# Editing a helical minibinder against a bacterial histidine kinase

The site on this bacterial histidine kinase posed a problem of mixed chemistry. Phenylalanines and isoleucines offered a greasy surface to cover, but acidic and basic side chains lay right beside them. Covering a nonpolar patch usually pays, whereas stripping water from a charge is costly unless a polar partner replaces it. A binder had to manage both within a small area.

Every structure and binding outcome described here came from computational prediction, not from measurement.

Target sequence: MKMRKILKRVLLIDDNEADNFIHKIFIQKHGGVEETVAVTSGQKALDYLSSNQTGSYPRPELIFLDINMPRMNGWEFLEEYKKLDDEQKGGVVVVMLTTSLNPDDKKMADGDGNVTEFMNKPLNIEKFQSVLEKYFPDRLD

Starting binder sequence: SEEEEEEEEELYKLLYVLFSAIIDEVEELLSSSSSSSSEESPDELNVLLYRLARRIFDAAMKKAEEAQQ

A model of the two together, with the target as the first chain:
Amino acid sequence: MKMRKILKRVLLIDDNEADNFIHKIFIQKHGGVEETVAVTSGQKALDYLSSNQTGSYPRPELIFLDINMPRMNGWEFLEEYKKLDDEQKGGVVVVMLTTSLNPDDKKMADGDGNVTEFMNKPLNIEKFQSVLEKYFPDRLD
Amino acid sequence: SEEEEEEEEELYKLLYVLFSAIIDEVEELLSSSSSSSSEESPDELNVLLYRLARRIFDAAMKKAEEAQQ
Repeated sequence: MKMRKILKRVLLIDDNEADNFIHKIFIQKHGGVEETVAVTSGQKALDYLSSNQTGSYPRPELIFLDINMPRMNGWEFLEEYKKLDDEQKGGVVVVMLTTSLNPDDKKMADGDGNVTEFMNKPLNIEKFQSVLEKYFPDRLD
Repeated sequence: SEEEEEEEEELYKLLYVLFSAIIDEVEELLSSSSSSSSEESPDELNVLLYRLARRIFDAAMKKAEEAQQ
């Protein structure tokens, strides 16, 4: 049976290399993503999103964003992300990840127009599939 | 150095294959043992695997860095 790629590109933003490593394994075992890119800081994510080396921006369709990062936390990243051009960010689904549920963070995520969902770590195959079912249902046909 | 970067990249790849295989084996054991599955939720086991993978990854990378000094 031919494996169908549902998304072209997913971006993982997390200062913890081990979290990026594990989440990348789960996403790749799912098999629905052509390319998973992992960066270890908000600034590196902005640099990646802003790059136009091939004549087009990478425009990941789905971003997993850690909240607690040094220097530029997830919320500070979102403030800079909002300043990007529509060509750099159009139509992207942003899922924030946390190690523990904080009611204040959940309320902030629910109130932020650029945040699609708020989830606990770890991201695994089942959680990833649920994100696809919820936000990309037209691609699962 | 370039040699050290190559060694770290090879370590990363080996860890990736190892953990991918560990996850496969755990999933196989869970599907073949219903009594184990019924006593522990799959989400709890996934959290344990995540914590284990984090600890092993960090320890392996730290030991590789120490070996390069």

The binder, 69 residues long, presented two helices to the target. On the first, Tyr12, Leu15, Tyr16 and Phe19 gathered around target Phe21, while Ser20, Ile23 and Asp24 met target Lys29. On the second, Tyr50, Ala53, Arg54 and Phe57 lay along the target from Glu17 to Ile22.

Each trial edited the best design so far, called the template, and was compared with it. All edited residues belong to the binder.

## Trial 1: Tyr12 to Trp and Phe57 to Trp

Tyr12 rested against target Phe21, and Phe57 against target Glu17, Ala18 and Phe21. With both changed to Trp, the predicted hold on the target was looser, and the template stayed. The variant could not be placed reliably. The larger rings may have crowded Phe21, though neither edit was tested alone.

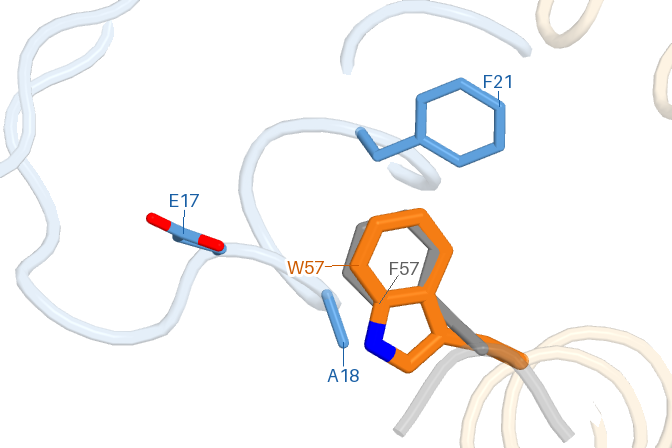
Phe57 to Trp near target Glu17, Ala18 and Phe21, with the old side chain gray, the new one orange and target residues blue, as in all close-ups. Dashes in these pictures mark polar contacts in a single prediction; the text goes by what most predictions agree on, which may be fewer bonds.

## Trial 2: Glu27 to Asp

Glu27, on the first helix, only grazed target Ile25's distant neighbor in the site, Ile125. When it was shortened to Asp, predicted binding stayed about flat, and the edit was dropped. Asp27 made no lasting contact, suggesting that the original touch had contributed little.

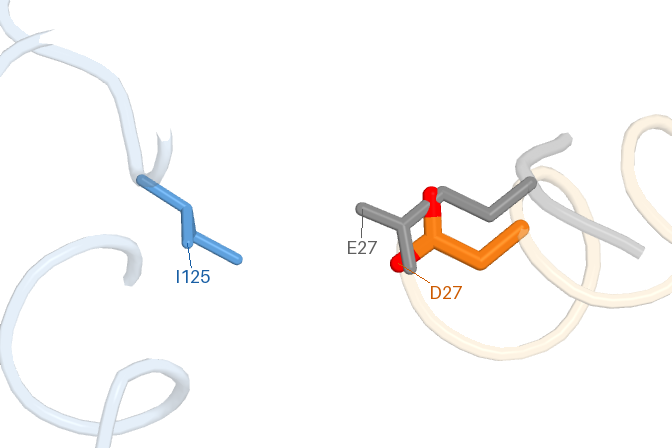
Glu27 to Asp beside target Ile125.

## Trial 3: Tyr12 to Phe, Glu27 to Gln, Tyr50 to Leu and Asp58 to Met

Tyr12 touched target Phe21, while Glu27 and Asp58 brushed target Ile125 and Ala18, respectively. Tyr50 hydrogen-bonded to target Asp19 and lay against it, Ile22 and Pro122. The variant was expected to bind far more weakly than the template and was discarded. No dependable binding position emerged. Losing the well-connected ring at 50 was a plausible cause, but blame could not be divided among the edits.

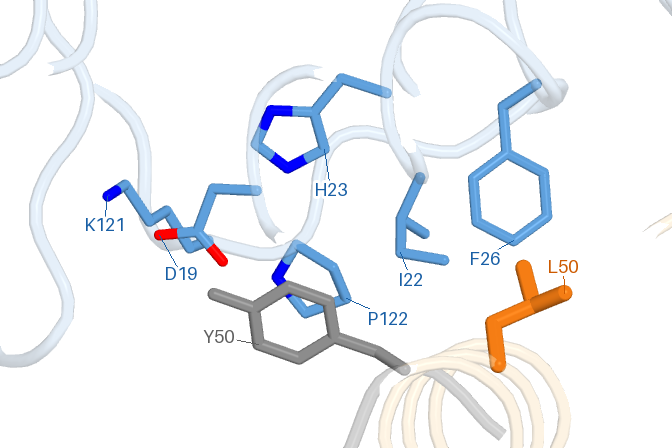
Tyr50 to Leu, overlaid on the template's pose, among target Asp19, Ile22, His23, Phe26, Lys121 and Pro122.

## Trial 4: Glu8 to Arg

Glu8, early in the first helix, had no persistent partner on the target. The verdict on reversing its charge was better predicted binding, and the variant became the template. Arg8 formed a salt bridge with target Glu17. A long, positive side chain probably gained an attraction where glutamate could offer only repulsion.

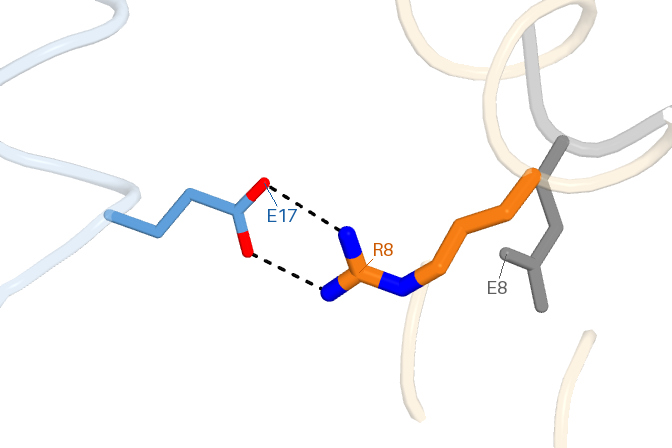
Glu8 to Arg beside target Glu17.

## Trial 5: Tyr12 to Trp, Ile23 to Val, Glu27 to Val and Arg54 to Lys

Tyr12 contacted target Phe21, Ile23 met target Phe26 and Lys29, and Glu27 skimmed target Lys29 and Ile125. Arg54 covered target Ala18 and formed a salt bridge with target Asp19. Relative to the template, the edits seemed to strongly disfavor the predicted complex, and none was kept. The binder's placement became uncertain. Extra bulk at 12 or a shorter reach at 23 might have spoiled the fit.

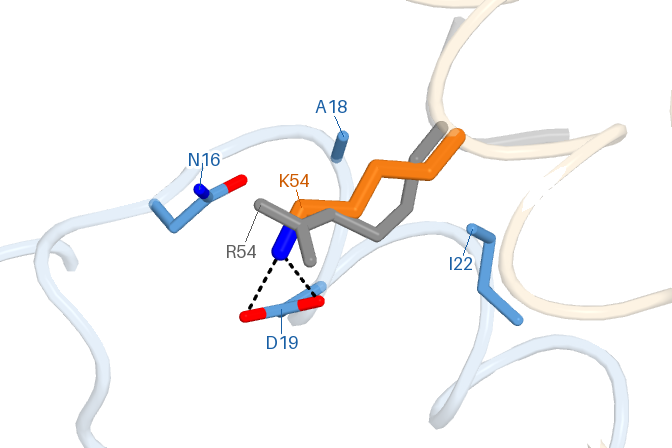
Arg54 to Lys near target Asn16, Ala18, Asp19 and Ile22.

## Trial 6: Tyr16 to Gln

Tyr16 spread across target Phe21, Lys24, Ile25 and Gln28. Glutamine left the design an about equally good binder in the prediction, so the template stood. Gln16 retained only the contact with Phe21. The ring's broad coverage was apparently worth less than it looked.

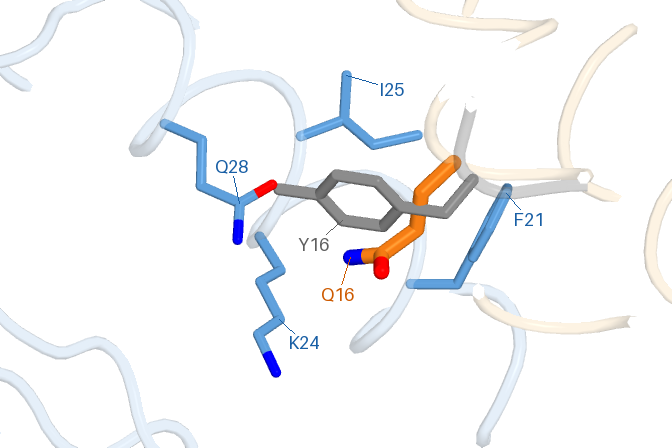
Tyr16 to Gln facing target Phe21, Lys24, Ile25 and Gln28.

## Trial 7: Tyr50 to Arg

Tyr50 lay against target Ile22 and Pro122 and hydrogen-bonded to target Asp19. Judged against the template, the Arg variant's modelled hold was much looser, and it was rejected. No trustworthy arrangement of the complex was found. Although arginine could in principle pair with Asp19, a flexible, charged side chain was probably a poor substitute for a ring in this partly nonpolar spot, which also lay near target Lys121.

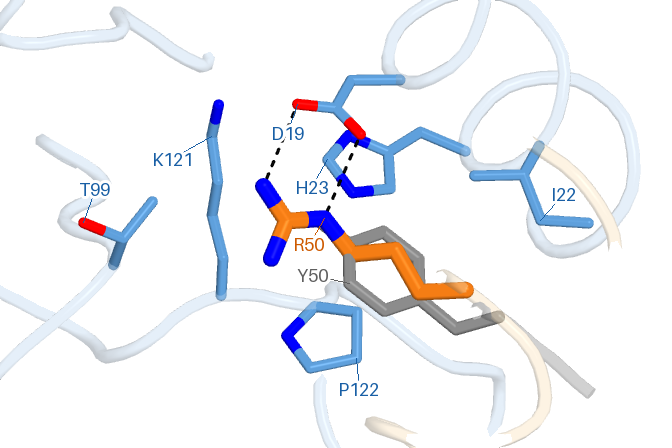
Tyr50 to Arg among target Asp19, Ile22, His23, Thr99, Lys121 and Pro122.

## Trial 8: Tyr12 to Leu, Ser20 to Trp, Asp43 to Val and Tyr50 to Asn

Tyr12 leaned on target Phe21, and Tyr50 on target Asp19, Ile22 and Pro122. Ser20 lightly touched target Ile25 and Lys29, as Asp43 did target Asn124. When all were replaced, computed binding fell steeply, and the template was retained. The variant had no well-defined position on the target. Removing the ring at 50 was again suspect, as was putting tryptophan in a serine's space.

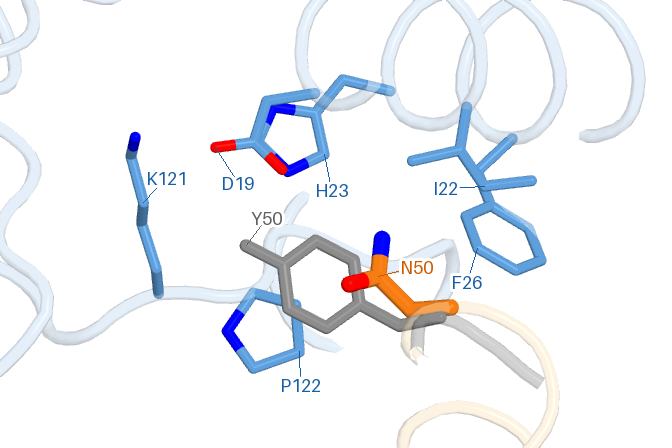
Tyr50 to Asn among target Asp19, Ile22, His23, Phe26, Lys121 and Pro122.

## Trial 9: Arg8 to Gln and Tyr16 to Phe

Arg8 paired with target Glu17, and Tyr16 covered target Phe21, Lys24, Ile25 and Gln28. The variant was expected to show weaker binding than the template and was set aside. Phe16 kept the tyrosine's contacts, whereas Gln8 lost hold of Glu17. Together with trial 4, this pointed to the missing salt bridge as the likelier cause.

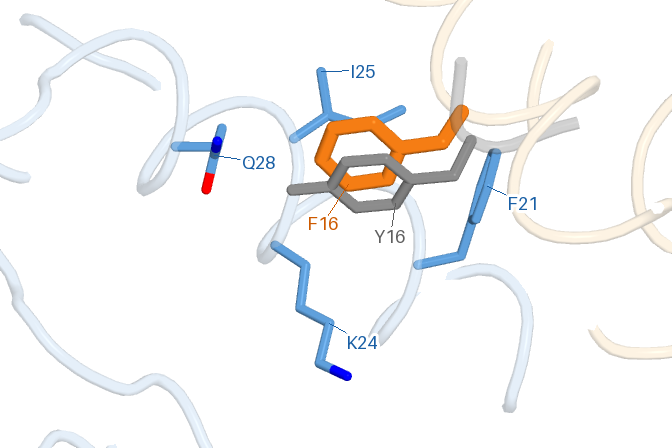
Tyr16 to Phe facing target Phe21, Lys24, Ile25 and Gln28.

## Trial 10: Pro42 to Arg and Arg54 to Lys

Pro42, on the second helix, made no regular target contact, while Arg54 lay on target Ala18 and paired with target Asp19. In short, the prediction was better binding, and both edits entered the template. Lys54 preserved the packing and the salt bridge, and Arg42 just reached target Glu126. That new pairing of opposite charges may have helped, but the edits' contributions were not separated.

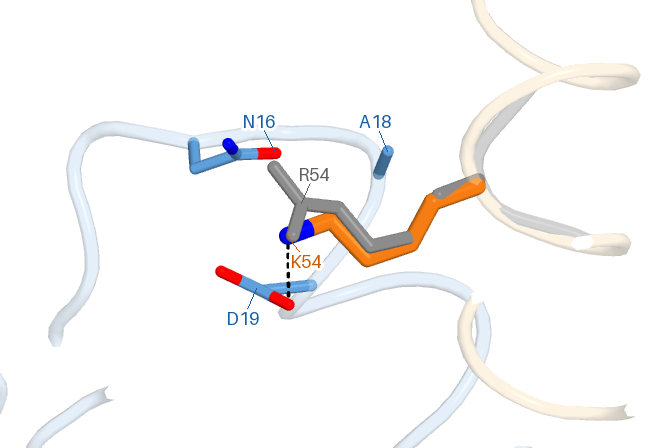
Arg54 to Lys near target Asn16, Ala18 and Asp19.

## Trial 11: Tyr12 to Phe, Leu15 to Phe, Phe19 to Leu and Asp24 to Glu

Tyr12, Leu15 and Phe19 all pressed on target Phe21, and Asp24 formed a salt bridge with target Lys29. In the model, these edits heavily disfavored complex formation, and they were abandoned. The variant could not be positioned with confidence. Each swap was chemically mild, but together they may have distorted the cradle around Phe21.

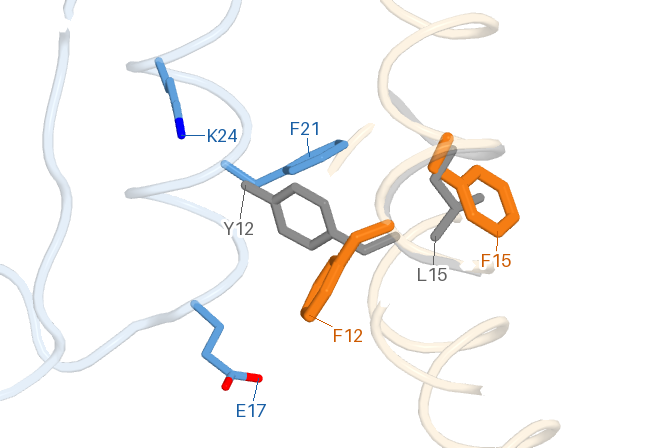
Tyr12 to Phe and Leu15 to Phe near target Glu17, Phe21 and Lys24.

## Trial 12: Asn46 to Leu

Asn46 made glancing contact with target Asn124 and Glu126. Leucine left predicted binding about as good as before and was not adopted. Leu46 found no stable partner. Elsewhere, binder Ile23 gained contact with target Ile25, while binder Asp43 came near the like charge of target Glu126, changes that may have offset each other.

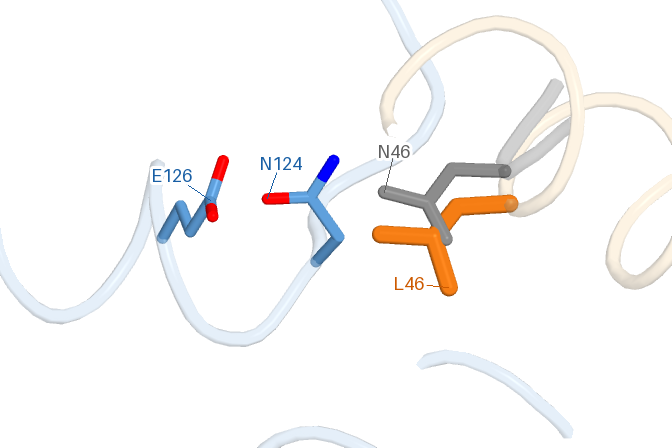
Asn46 to Leu beside target Asn124 and Glu126.

## Trial 13: Tyr50 to Phe

Tyr50 nestled against target Asp19, Ile22, His23 and Pro122, with a hydrogen bond to Asp19. The Phe variant's predicted grip was looser than the template's, so tyrosine stayed. Phe50 kept the packing but lacked the hydroxyl for that bond, and binder Asp43 again approached target Glu126. Either could have mattered in this template. The loss was milder than with arginine, suggesting that the ring did much of the work.

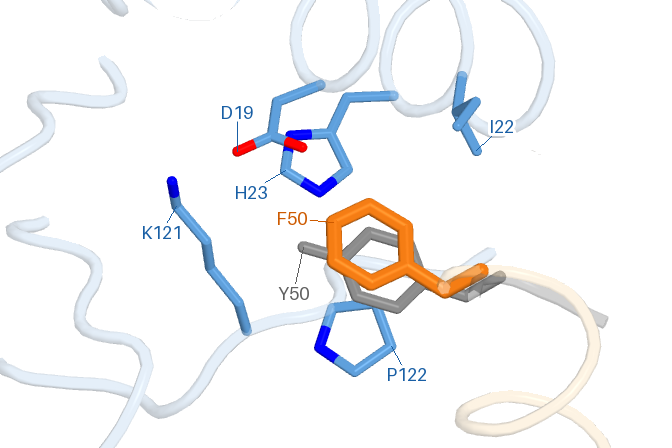
Tyr50 to Phe among target Asp19, Ile22, His23, Lys121 and Pro122.

## Trial 14: Ala53 to Met

Ala53 touched only target Ile22. When methionine replaced it, predicted binding rose, and the variant became the template. Met53 reached target Phe26 as well as Ile22, and binder Phe19 gained contact with target Ile22 and Ile25. The long, flexible side chain probably filled unused nonpolar space. That appeared to outweigh a lost backbone hydrogen bond between binder Ser20 and target Lys29, and binder Glu27 drawing near the negative target Glu126.

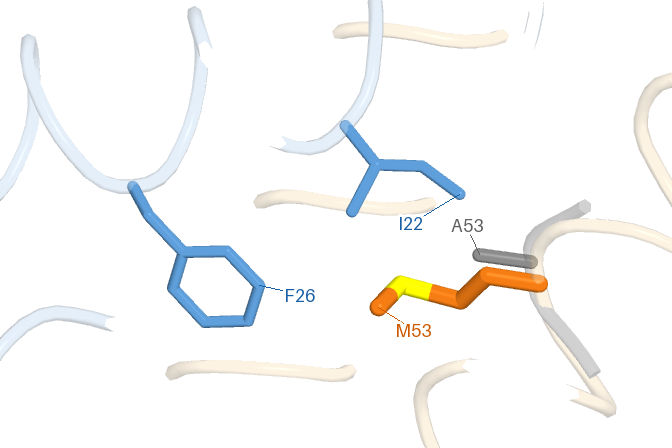
Ala53 to Met against target Ile22 and Phe26.

## Trial 15: Asn46 to Leu

In the updated template, Asn46 skirted target Pro122, Asn124 and Glu126. The Leu variant was expected to bind on par with the template and was not carried forward. Leu46 only brushed Pro122 and Asn124, presumably burying too little surface to matter.

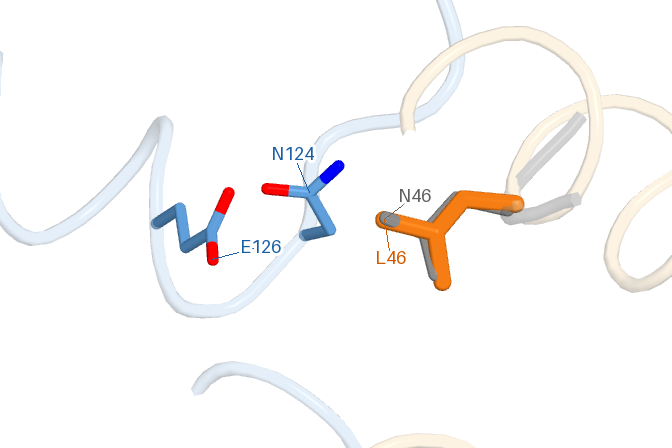
Asn46 to Leu near target Asn124 and Glu126.

## Trial 16: Tyr16 to His

Tyr16 now lay on target Ile25 and hydrogen-bonded to target Gln28. The prediction for histidine amounted to little or no change, and the template remained. His16 kept both interactions and also touched target Phe21. A smaller polar ring could apparently do the same job.

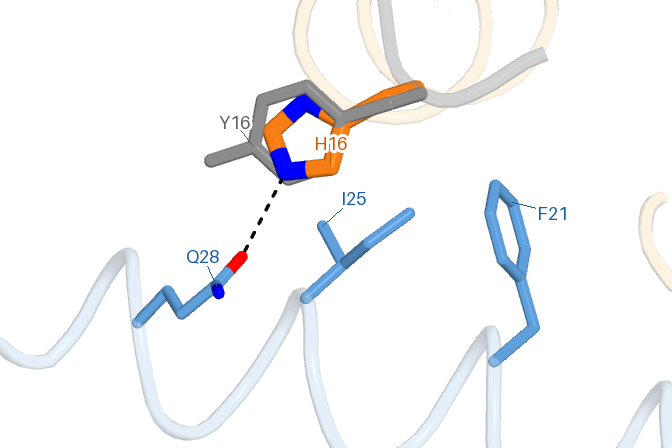
Tyr16 to His facing target Phe21, Ile25 and Gln28.

## Trial 17: Leu30 to Met, Ser37 to Leu and Tyr50 to Phe

Neither Leu30, on the first helix, nor Ser37, in the loop, held any target residue. Tyr50 hydrogen-bonded to target Asp19 and packed against it, Ile22, Lys121 and Pro122. Relative to the template, the edits seemed to favor the modelled complex, and all were kept.

Met30 and Leu37 stayed clear of the target, while Phe50 gave up the hydrogen bond and added contact with target His23. These contacts did not explain the gain, since Phe50 alone had fared worse in trial 13. The accompanying edits, or the presence of Met53, may have changed the balance.

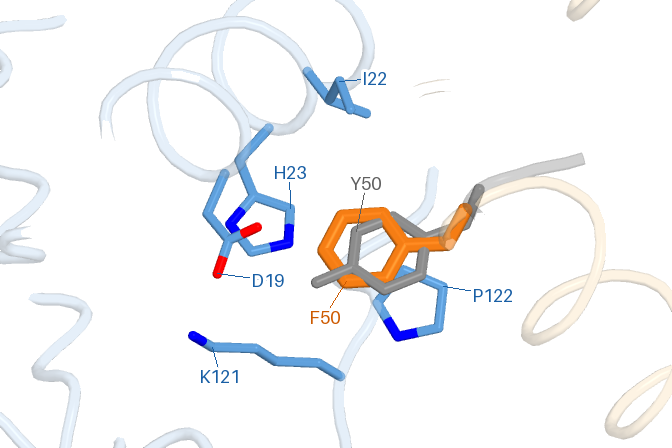
Tyr50 to Phe with target Asp19, Ile22, His23, Lys121 and Pro122.

## Trial 18: Tyr12 to Leu, Tyr16 to His, Asn46 to Leu and Val47 to Thr

Tyr12 rested on target Phe21 and Tyr16 on target Ile25. Asn46 grazed target Pro122 and Asn124, and Val47 grazed target Lys121 and Pro122. The edits left the design a stronger predicted binder, and it became the template.

Leu12 and Thr47 kept their predecessors' contacts, His16 added a hydrogen bond to target Gln28, and Leu46 settled against Asn124. Binder Ser20 regained its backbone hydrogen bond to target Lys29, and binder Asp43 formed a salt bridge with target Lys127. His16 and Leu46 had each been neutral alone, so the gain may have come from the combination or from the other edits.

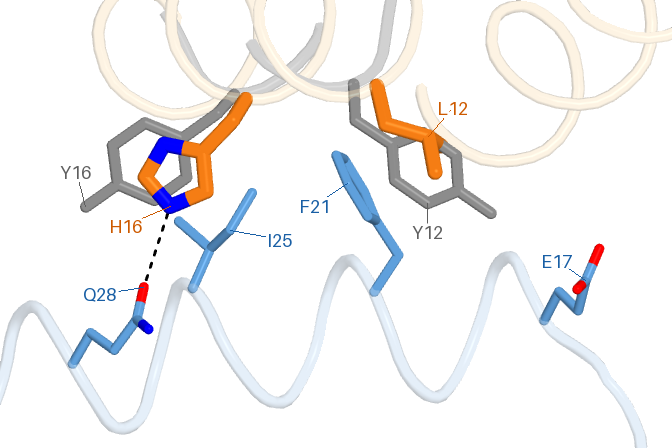
Tyr16 to His and Tyr12 to Leu near target Glu17, Phe21, Ile25 and Gln28.

## The resulting design

The trial 18 variant was the best overall, with a confidently modelled interface and far better predicted binding than the start. It carried Arg8, Leu12, His16, Met30, Leu37, Arg42, Leu46, Thr47, Phe50, Met53 and Lys54.

Final binder sequence: SEEEEEEREELLKLLHVLFSAIIDEVEELMSSSSSSLSEESRDELLTLLFRLMKRIFDAAMKKAEEAQQ

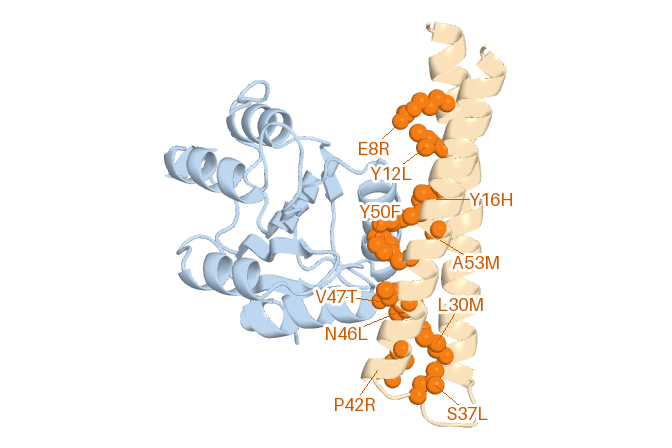
The whole final complex, with the target pale blue, the binder pale orange and side chains that differ from the start shown as orange spheres.

## What this target wants from a binder

The predictions favored nonpolar coverage of target Phe21, Ile22, Ile25 and Phe26. Binder Leu12, Leu15, Phe19 and Phe57 surrounded Phe21, Ile23 met Ile25 and Phe26, and a long hydrophobic side chain at 53 spanned Ile22 and Phe26. Position 50 did best with an aromatic ring, with the choice of Tyr or Phe depending on the rest of the design.

Around this core, the models favored complementary charges. The clearest case was binder Arg8 with target Glu17. Binder Lys or Arg at 54 paired with target Asp19, and binder Arg42, Asp24 and Asp43 paired with target Glu126, Lys29 and Lys127, respectively, though these pairs were not tested singly. Binder positions 16 and 46 tolerated substitution, as did 27 with a shorter acid.

The predictions argued against losing the positive charge at 8 or the ring at 50. More tentatively, because the edits came in groups, they disfavored tryptophan at 12, 20 or 57 and reshaping several side chains around target Phe21 at once.